The target is the GxxExxY protein from Flaviaesturariibacter flavus.

Target sequence: MDIEKIAADIVDAAITVHRALGPGLLESAYKLAFAREMELRGYKVDLEVPINYHYKGADLGKTYAMDVLINDLVPVEIKAADCFAPIHLAQTLTYLKLYDRRLGFLLNFNVVLMKEGIRRIVNNWHYQNAS

Starting minibinder: METEAERFEREYREYKAQVDRFQRALERGELRTAEDAEAFLRALERARREVRQAARAVEDDEDLDRLYFSFLGLIDMIDGFTDSAEALLREFRR

Predicted starting complex, target first:
């Protein structure tokens, strides 16, 4: 599956949900509506996916859960807030690095124009010399 | 005559094909010398500038928001390829 095709559907699903529901609902409503929209588009959707952190060899257990994971590839964090908090960006990037994923999204539905509530988050990686 | 939206969608497909060729070149180890990496980096810089211009052309039309984010996706890919080619260039210069 082309990850940018998944990304395009994530963006379209977010716009569709925002158009249907408008701003002002609880975060959980947007999470469930977004998950349903992605399921209708044929994607595997997992909710509340735990992130396992380790400290000096100790497993810290479930310290954070990613809101949505699409096709086991693309994490999506759902918000209904006045603005994006820096901690949510950091949490998503941490997930990408821990699970070797390239792309994640933050979606904030408490906006007038959904375009302003969509943030792509990219994990840098390098191709190794194949020779 | 194609519509404006159809033109932008065609532009996306053309840039996507170019980005896919950059990816394949890296995956297949086609950059074998510092000179190869330098030429590749120049091509990436040119492509990035063109895609950014295309993204700006659709940025203010709400009906083209999906396409706008698709162009941003190509820029993200180009930036990743740039990082990879720079790493290869450093390897070749050792």
């Amino acid at each position: 599956m082309d990850i940018e095709k998944i990304a395009a559907d994530i963006v379209d699903a977010a716009i569709t949900v925002h158009r249907a529901l408008g701003p002002g609902l609880l975060e959980s409503a947007y999470k469930l509506a977004f998950a349903r929209e992605m399921e209708l588009r044929g994607y595997k959707v997992d909710l509340e996916v735990p992130i396992n952190y380790h400290y000096k060899g100790a497993d810290l257990g479930k310290t954070y859960a990613m809101d949505v994971l699409i096709n086991d590839l693309v994490p999506v964090e759902i918000k209904a807030a006045d603005c994006f908090a820096p901690i949510h960006l950091a949490q998503t990037l941490t997930y990408l690095k821990l699970y070797d994923r390239r792309l994640g999204f933050l979606l904030n539905f408490n906006v007038v124009l959904m375009k302003e509530g969509i943030r792509r988050i990219v994990n840098n990686w390098h191709y190794q010399n194949a020779s | 005559m194609e519509t404006e939206a159809e033109r932008f969608e065609r532009e996306y497909r053309e840039y996507k094909a170019q980005v896919d060729r950059f990816q394949r070149a890296l995956e297949r180890g086609e950059l074998r010398t510092a000179e190869d990496a330098e030429a590749f980096l120049r091509a990436l810089e040119r492509a990035r500038r063109e895609v950014r211009q295309a993204a700006r052309a659709v940025e203010d039309d709400e009906d083209l928001d999906r396409l706008y984010f698709s162009f941003l996706g190509l820029i993200d890919m180009i930036d990743g390829f740039t990082d990879s080619a720079e790493a290869l260039l450093r390897e070749f210069r050792r």

All structures and outcomes here were computed, so they are predictions of binding and not measurements.

The first variant changed S70→T and M77→F in the binder's third helix, and it scored below the starting design, which remained the reference. Like the serine, T70 only grazed the target's A8. M77 had hardly reached target E4, whereas F77 packed against E4 and R102. The added contact brought no overall benefit, and the contacts did not explain the drop.

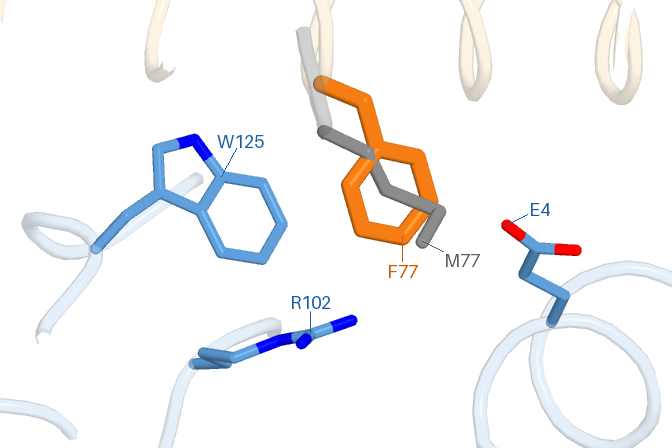
M77→F beside target E4, R102 and W125, with the old side chain in gray, the new one in orange and target residues in blue. Dashes in these pictures mark polar contacts in a single prediction; the text follows the consensus of the predictions, so the two can differ.

With F69→V and L72→Q, predicted binding was much weaker. In the reference, the F69 ring on helix 3 lay against the target's V11, K115 and I118, while L72 just brushed target R120. The variant could not be placed on the target with confidence. Valine is too short to cover the same greasy surface, a likely cause, although the polar Q72 may have contributed.

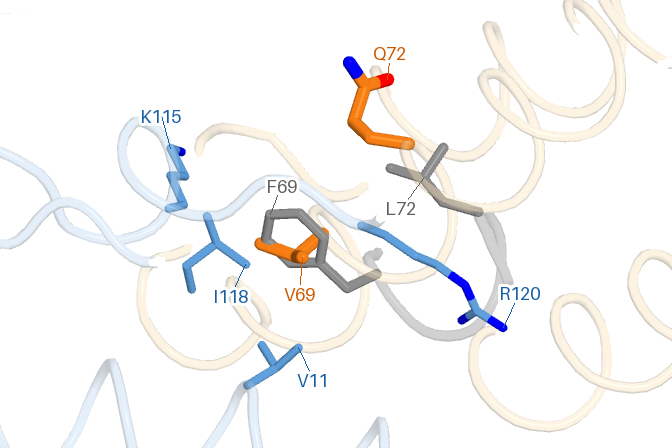
F69→V and L72→Q with target V11, K115, I118 and R120.

Q23→E in helix 1, paired with D76→Q in helix 3, ranked lower than the reference. Q23 had scarcely met the target's Y127, and E23 both packed on it and hydrogen-bonded to it. Q76 kept the aspartate's packing on target V122, but traded a salt bridge with target R120 for packing and hydrogen bonds, including one to its backbone. A neutral amide may have been a poorer partner for arginine than a carboxylate.

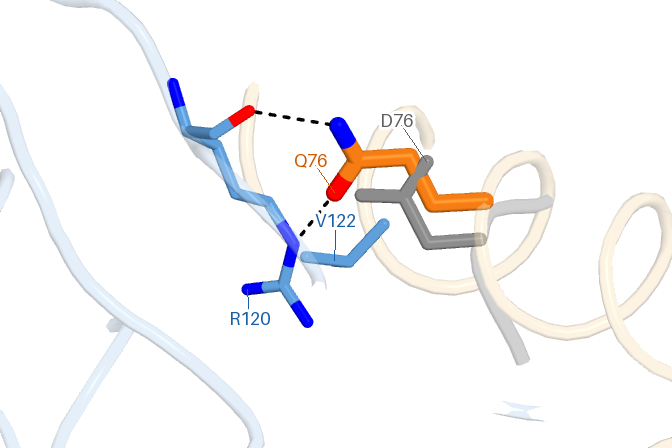
D76→Q next to target R120 and V122.

The variant carrying R28→Y, F69→L and F92→Y came out far behind in the prediction. No reliable pose emerged. Neither R28 in helix 1 nor F92 near the binder's end had been in steady contact with the target, so suspicion fell on position 69. Leucine is hydrophobic but lacks the broad, flat face that phenylalanine had offered to target V11, K115 and I118.

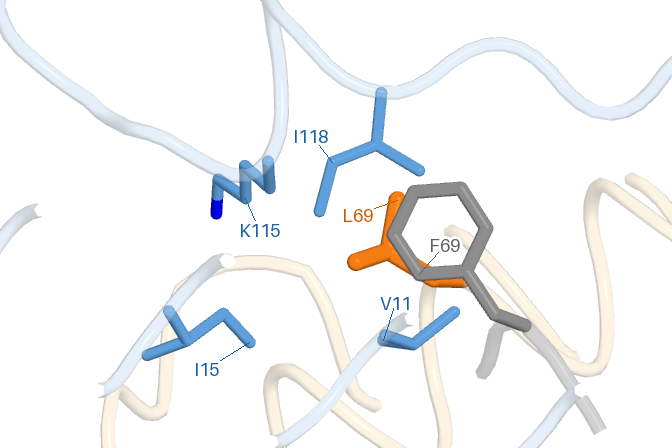
F69→L among target V11, I15, K115 and I118.

G80→N, alone, scored above the reference and took its place. With no side chain, the helix 3 glycine had made only faint contact with the target's W125. Asparagine packed on target N124 and hydrogen-bonded to the backbone of W125. Exposed backbone in a loop offers polar partners, and a short amide appeared well suited to reach them.

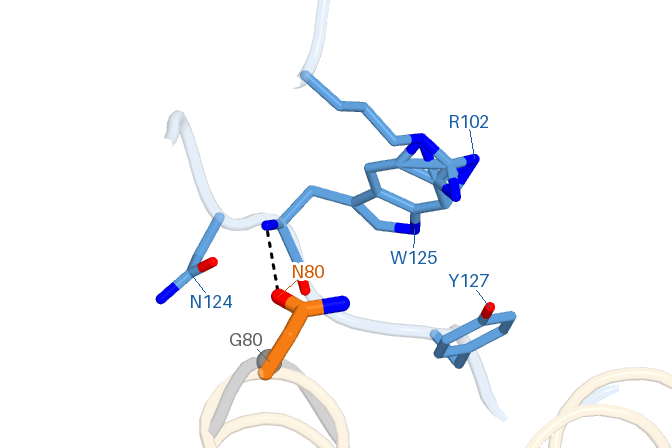
G80→N with target R102, N124, W125 and Y127.

Combining E59→Y, F69→I and N80→V gave a variant expected to be a much weaker binder. Its pose was uncertain. In the reference, E59 in helix 2 had a backbone hydrogen bond with target K115, which need not depend on the side chain. Isoleucine removed the ring from the patch around target V11 and I118, and valine had no amide to offer the backbone of target W125. Either loss could have mattered.

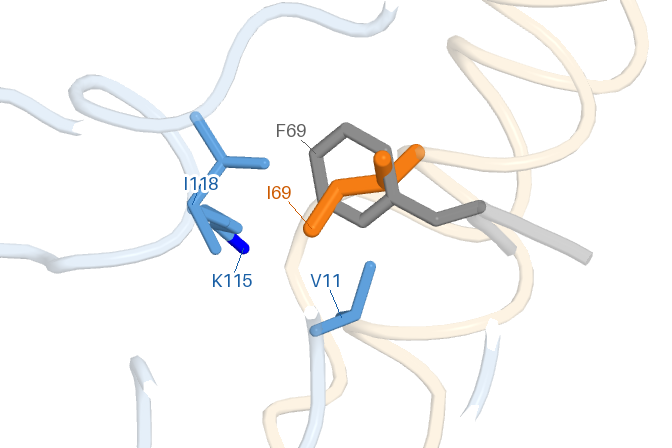
F69→I facing target V11, K115 and I118.

F92→L ranked about level with the reference and was not kept. The phenylalanine, at the end of helix 3, had only skimmed the target's N129, and leucine made no lasting contact. This ring seemed to contribute little to the interface.

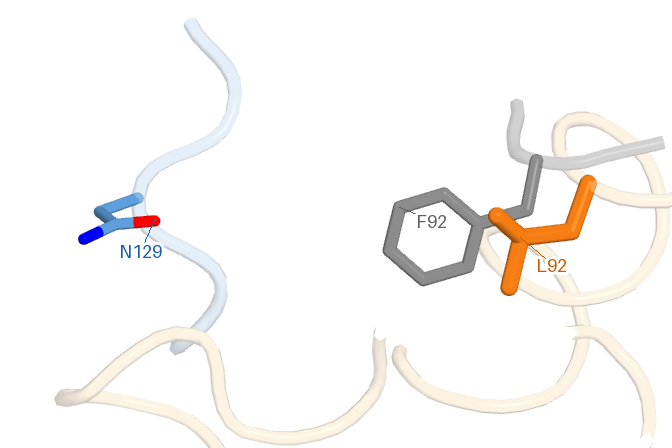
F92→L near target N129.

Predicted binding was far weaker with E27→Q, D60→S and D76→M, and the variant had no dependable pose. In the reference, E27 in helix 1 packed on target Y127, the loop residue D60 lay at the edge of contact with target K115, and D76 paired with target R120. All three changes removed negative charge. Losing the salt bridge at 76 was a plausible cause, but was not tested separately here.

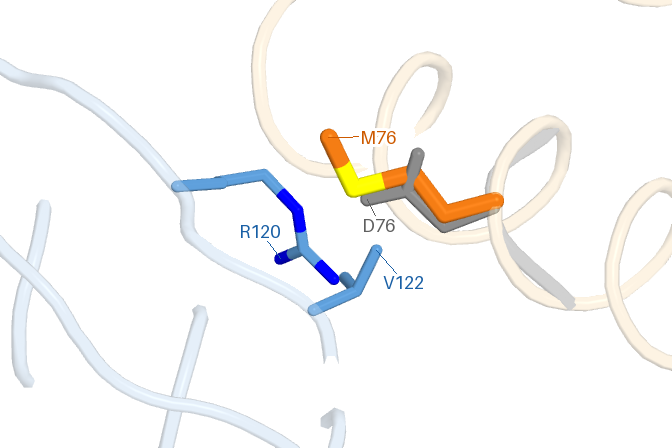
D76→M with target R120 and V122, the variant laid onto the earlier design's pose.

D76→F by itself scored far below the reference. The aspartate had paired with target R120 and packed on V122, and with phenylalanine there was no convincing placement. A ring could in principle pack on valine, but it probably crowded the site while leaving the arginine without its countercharge.

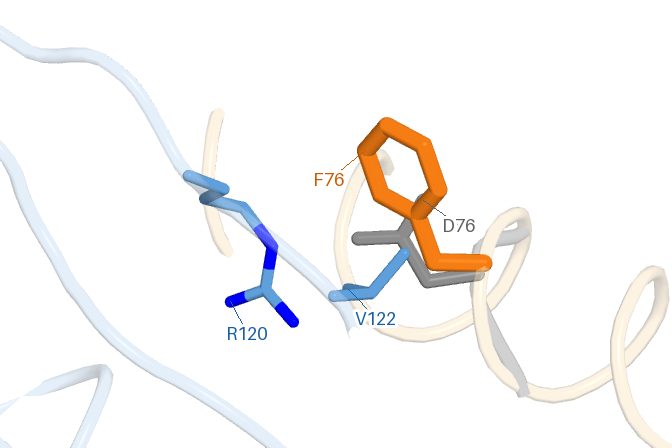
D76→F against target R120 and V122, with the variant superposed on the earlier design's pose.

The conservative change D76→E also ranked lower. Glutamate kept the salt bridge to target R120 and packed on both R120 and V122. Elsewhere, binder R66 gained packing on target A8, while binder N80 lost its packing on target N124. Charge alone was therefore not enough, and the extra methylene may have nudged helix 3 out of its preferred position.

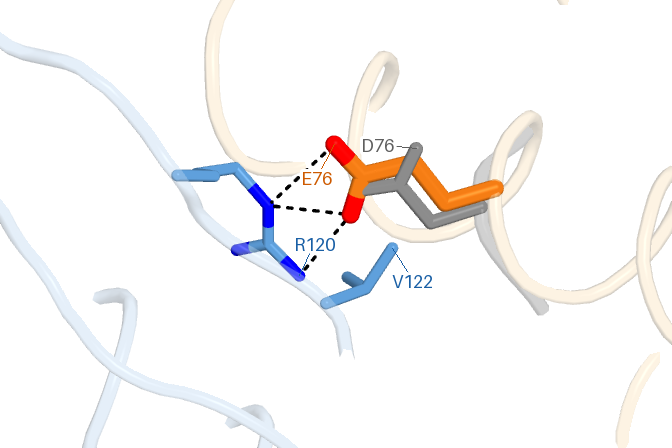
D76→E alongside target R120 and V122.

A87→S left predicted binding essentially unchanged, and the reference stood. The alanine, late in helix 3, had only just reached the target's H126, and serine held no steady contact. Both side chains were probably too short to do much there.

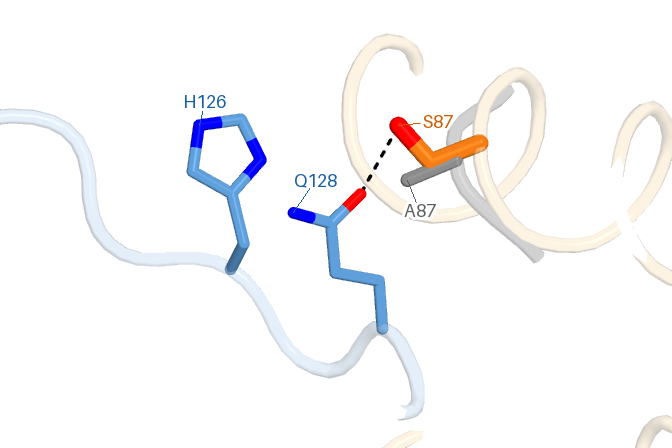
A87→S near target H126 and Q128.

Q23→E together with S84→N came out ahead in the prediction and became the reference. E23 again turned a marginal contact with target Y127 into packing and a hydrogen bond. On helix 3, N84 kept the serine's hydrogen bonds to the backbone of target W125 and Y127 and its packing on Y127, though not on H126. Binder D83 also gained a hydrogen bond to target N124. The credit could not be divided, but the result suggested that D76→Q had been the liability in the earlier variant containing E23.

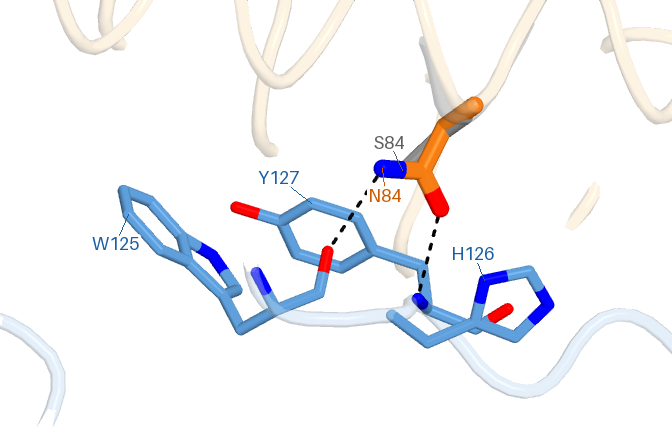
S84→N beside target W125, H126 and Y127.

The variant with E59→K, F69→Y and N80→E ranked far lower. It could not be positioned reliably. Lysine put a positive charge near the target's K115, tyrosine brought a hydroxyl to the hydrophobic patch at target V11 and I118, and glutamate replaced the amide that had bonded to the backbone of target W125. Any of these could have done harm.

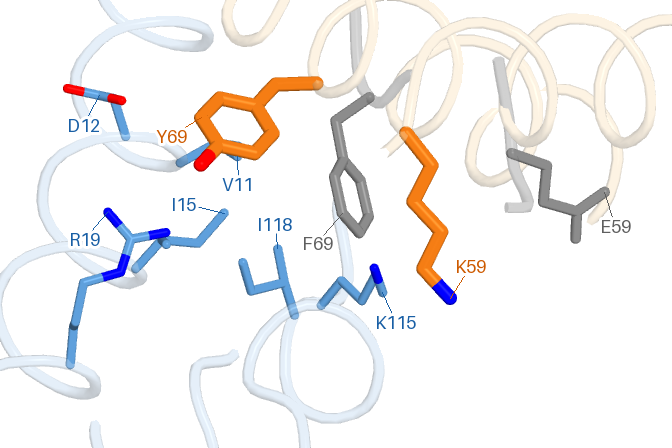
F69→Y and E59→K with target V11, D12, I15, R19, K115 and I118.

With D65→T, D83→E and A87→E, all on helix 3, predicted binding was stronger, and this variant was carried forward as the reference. T65 gave up the aspartate's salt bridge to target K115 but still packed on it, and added packing on target I15, which suits threonine's methyl group. E83 kept the hydrogen bond to target N124. E87 reached far enough to hydrogen-bond to target H126, as neither alanine nor serine had. Binder E23 also gained a salt bridge with target R102, and binder R66 packed on target A8. The gain belonged to the set as a whole.

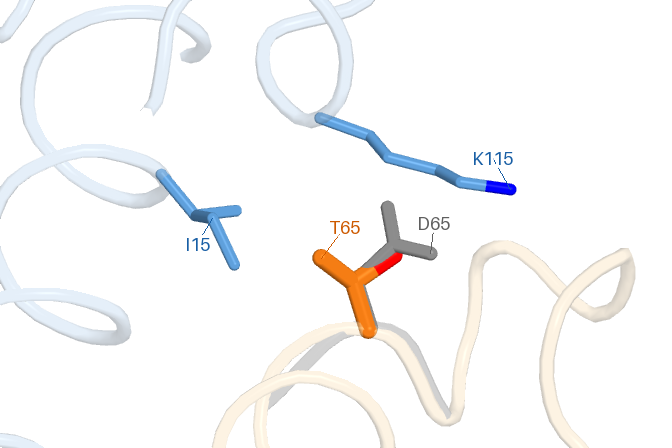
D65→T next to target I15 and K115.

N80→Q scored below the reference. Glutamine kept the asparagine's packing on target N124 and W125 and its bond to the W125 backbone, but the neighbors shifted. Binder F81 lost its packing on target Y127, and binder N84 lost its own bond to the W125 backbone. New packing of binder M77 on target E4 and of N84 on target H126 evidently did not compensate. The longer amide seemed to fit at the expense of the surrounding contacts.

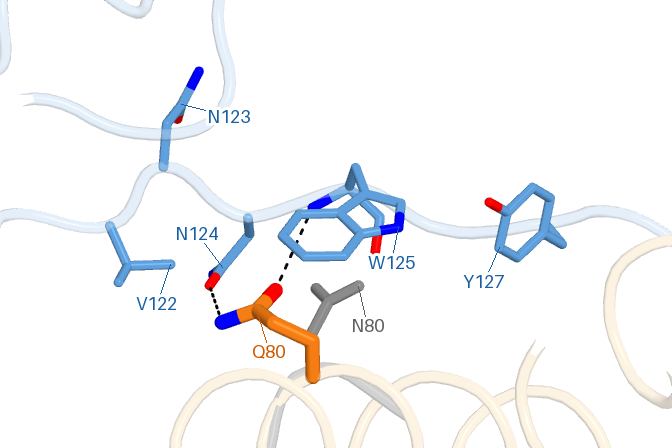
N80→Q with target V122, N123, N124, W125 and Y127.

D60→H, L72→Y and N80→L together were expected to make a much weaker binder. D60 had by then formed a salt bridge with target K115, which histidine hardly contacted. Y72 was as peripheral to target R120 as leucine had been. L80 still packed on target N124 but lost the packing and backbone bond with W125, and binder E83 no longer bonded to N124. Polar contacts had gone at both ends of the interface, which probably accounted for the drop.

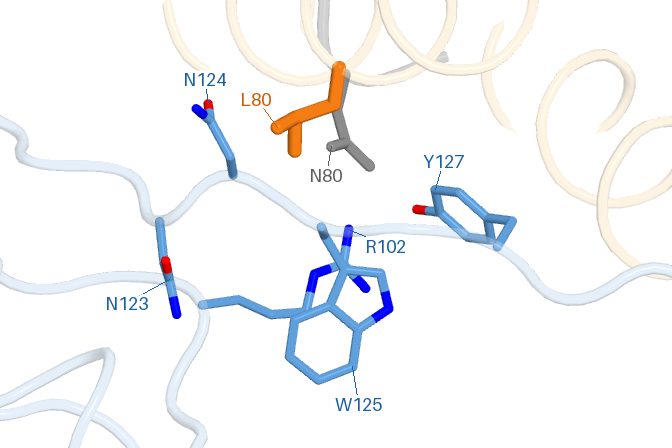
N80→L among target R102, N123, N124, W125 and Y127.

The variant with L26→M, E27→Q and F81→E came out about even in the prediction and was not adopted. Positions 26 and 27 on helix 1 and 81 on helix 3 all packed on target Y127 before and after, and E81 added a hydrogen bond to it. Binder N84 gained a bond to target H126 but lost the one to the Y127 backbone, and binder E87 let go of H126. Gains and losses may have cancelled.

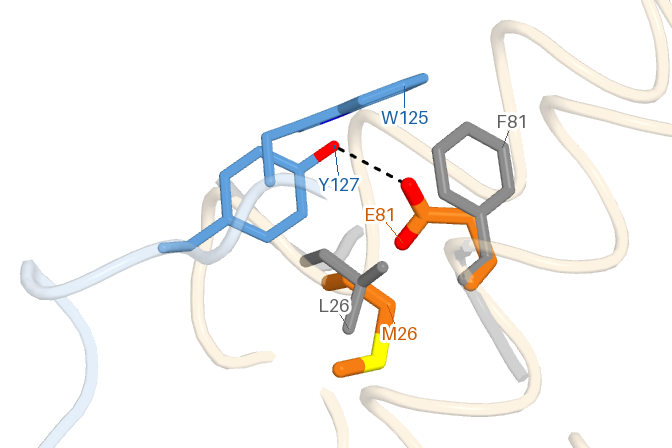
F81→E and L26→M around target W125 and Y127.

T65→L, F69→Y and M77→Y ranked far lower than the reference. L65 packed on target I15 and K115 as threonine had. Y69 kept the packing on target V11 and I118 and hydrogen-bonded to the backbone of K115 and I118, but lost the phenylalanine's packing on K115 and R120. Y77 spread over target M1, E4 and W125, where methionine had only grazed E4. Binder D63 gained a salt bridge with target R19, while binder E87 lost its bond to H126. The hydroxyl may have displaced the ring at 69, though the contacts did not readily explain so large a fall.

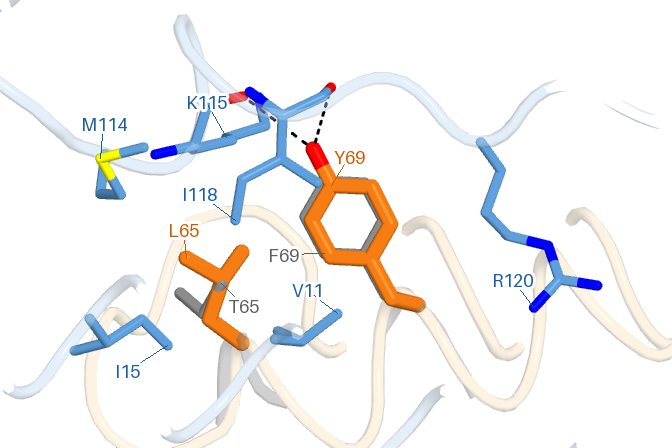
F69→Y and T65→L with target V11, I15, M114, K115, I118 and R120.

D60→E with E87→N scored about the same as the reference, which was retained. E60 preserved the salt bridge with target K115, suggesting that this loop could accommodate either acid. The shorter N87 gave up the hydrogen bond to target H126, and binder R66 came off target A8. Neither contact appeared essential.

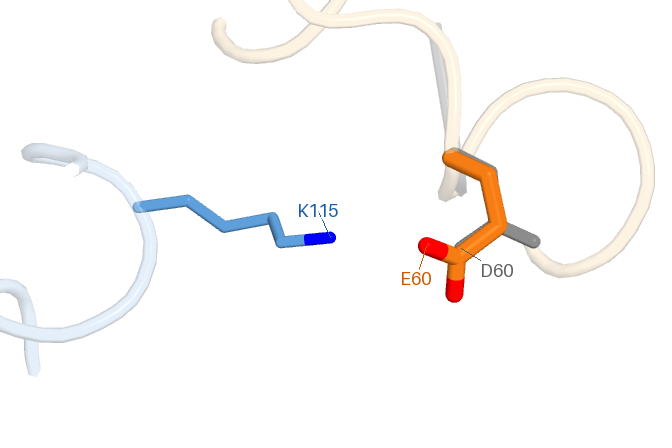
D60→E beside target K115.

The best design overall carried Q23→E, D65→T, G80→N, D83→E, S84→N and A87→E. It ranked far higher than the starting design, and its interface was predicted with confidence.

Final minibinder: METEAERFEREYREYKAQVDRFERALERGELRTAEDAEAFLRALERARREVRQAARAVEDDEDLTRLYFSFLGLIDMIDNFTENAEELLREFRR

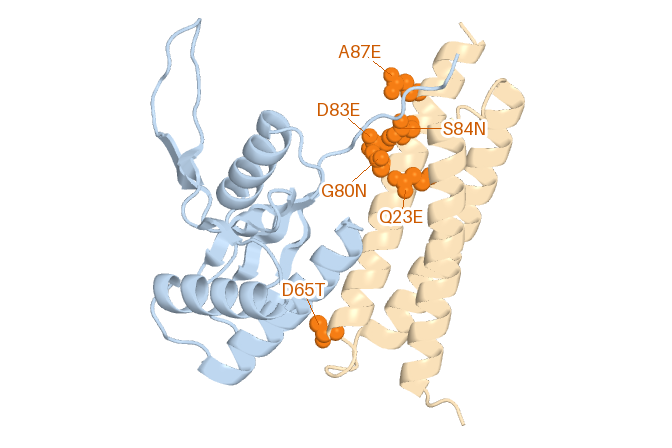
The final complex, with the target in pale blue, the binder in pale orange and the side chains that differ from the start as orange spheres.

For this target, the predictions favored a binder whose third helix combined a hydrophobic anchor with short, closely fitted polar side chains. The anchor was F69, lying on target V11, K115, I118 and R120. Every variant that replaced it scored far lower, though each carried other changes too. The clearest requirement was aspartate at 76, paired with target R120: even glutamate ranked lower, and phenylalanine much lower. At 80, asparagine was preferred to both glycine and glutamine for meeting target N124 and the backbone of W125.

Around these, the favored design had N84 bonding to the backbone of the same target loop, E83 bonding to N124, E23 engaging target Y127 and R102, and T65 packing on target I15 and K115, all of which arrived in combinations. Either acid served at 60, opposite K115. Positions 87 and 92 were tolerant, as were 26, 27 and 81 when changed together around Y127. The predictions argued against replacing F69, neutralizing D76 or lengthening the side chains at 76 and 80, and gave no support to aromatic rings at 77, despite the contacts they added.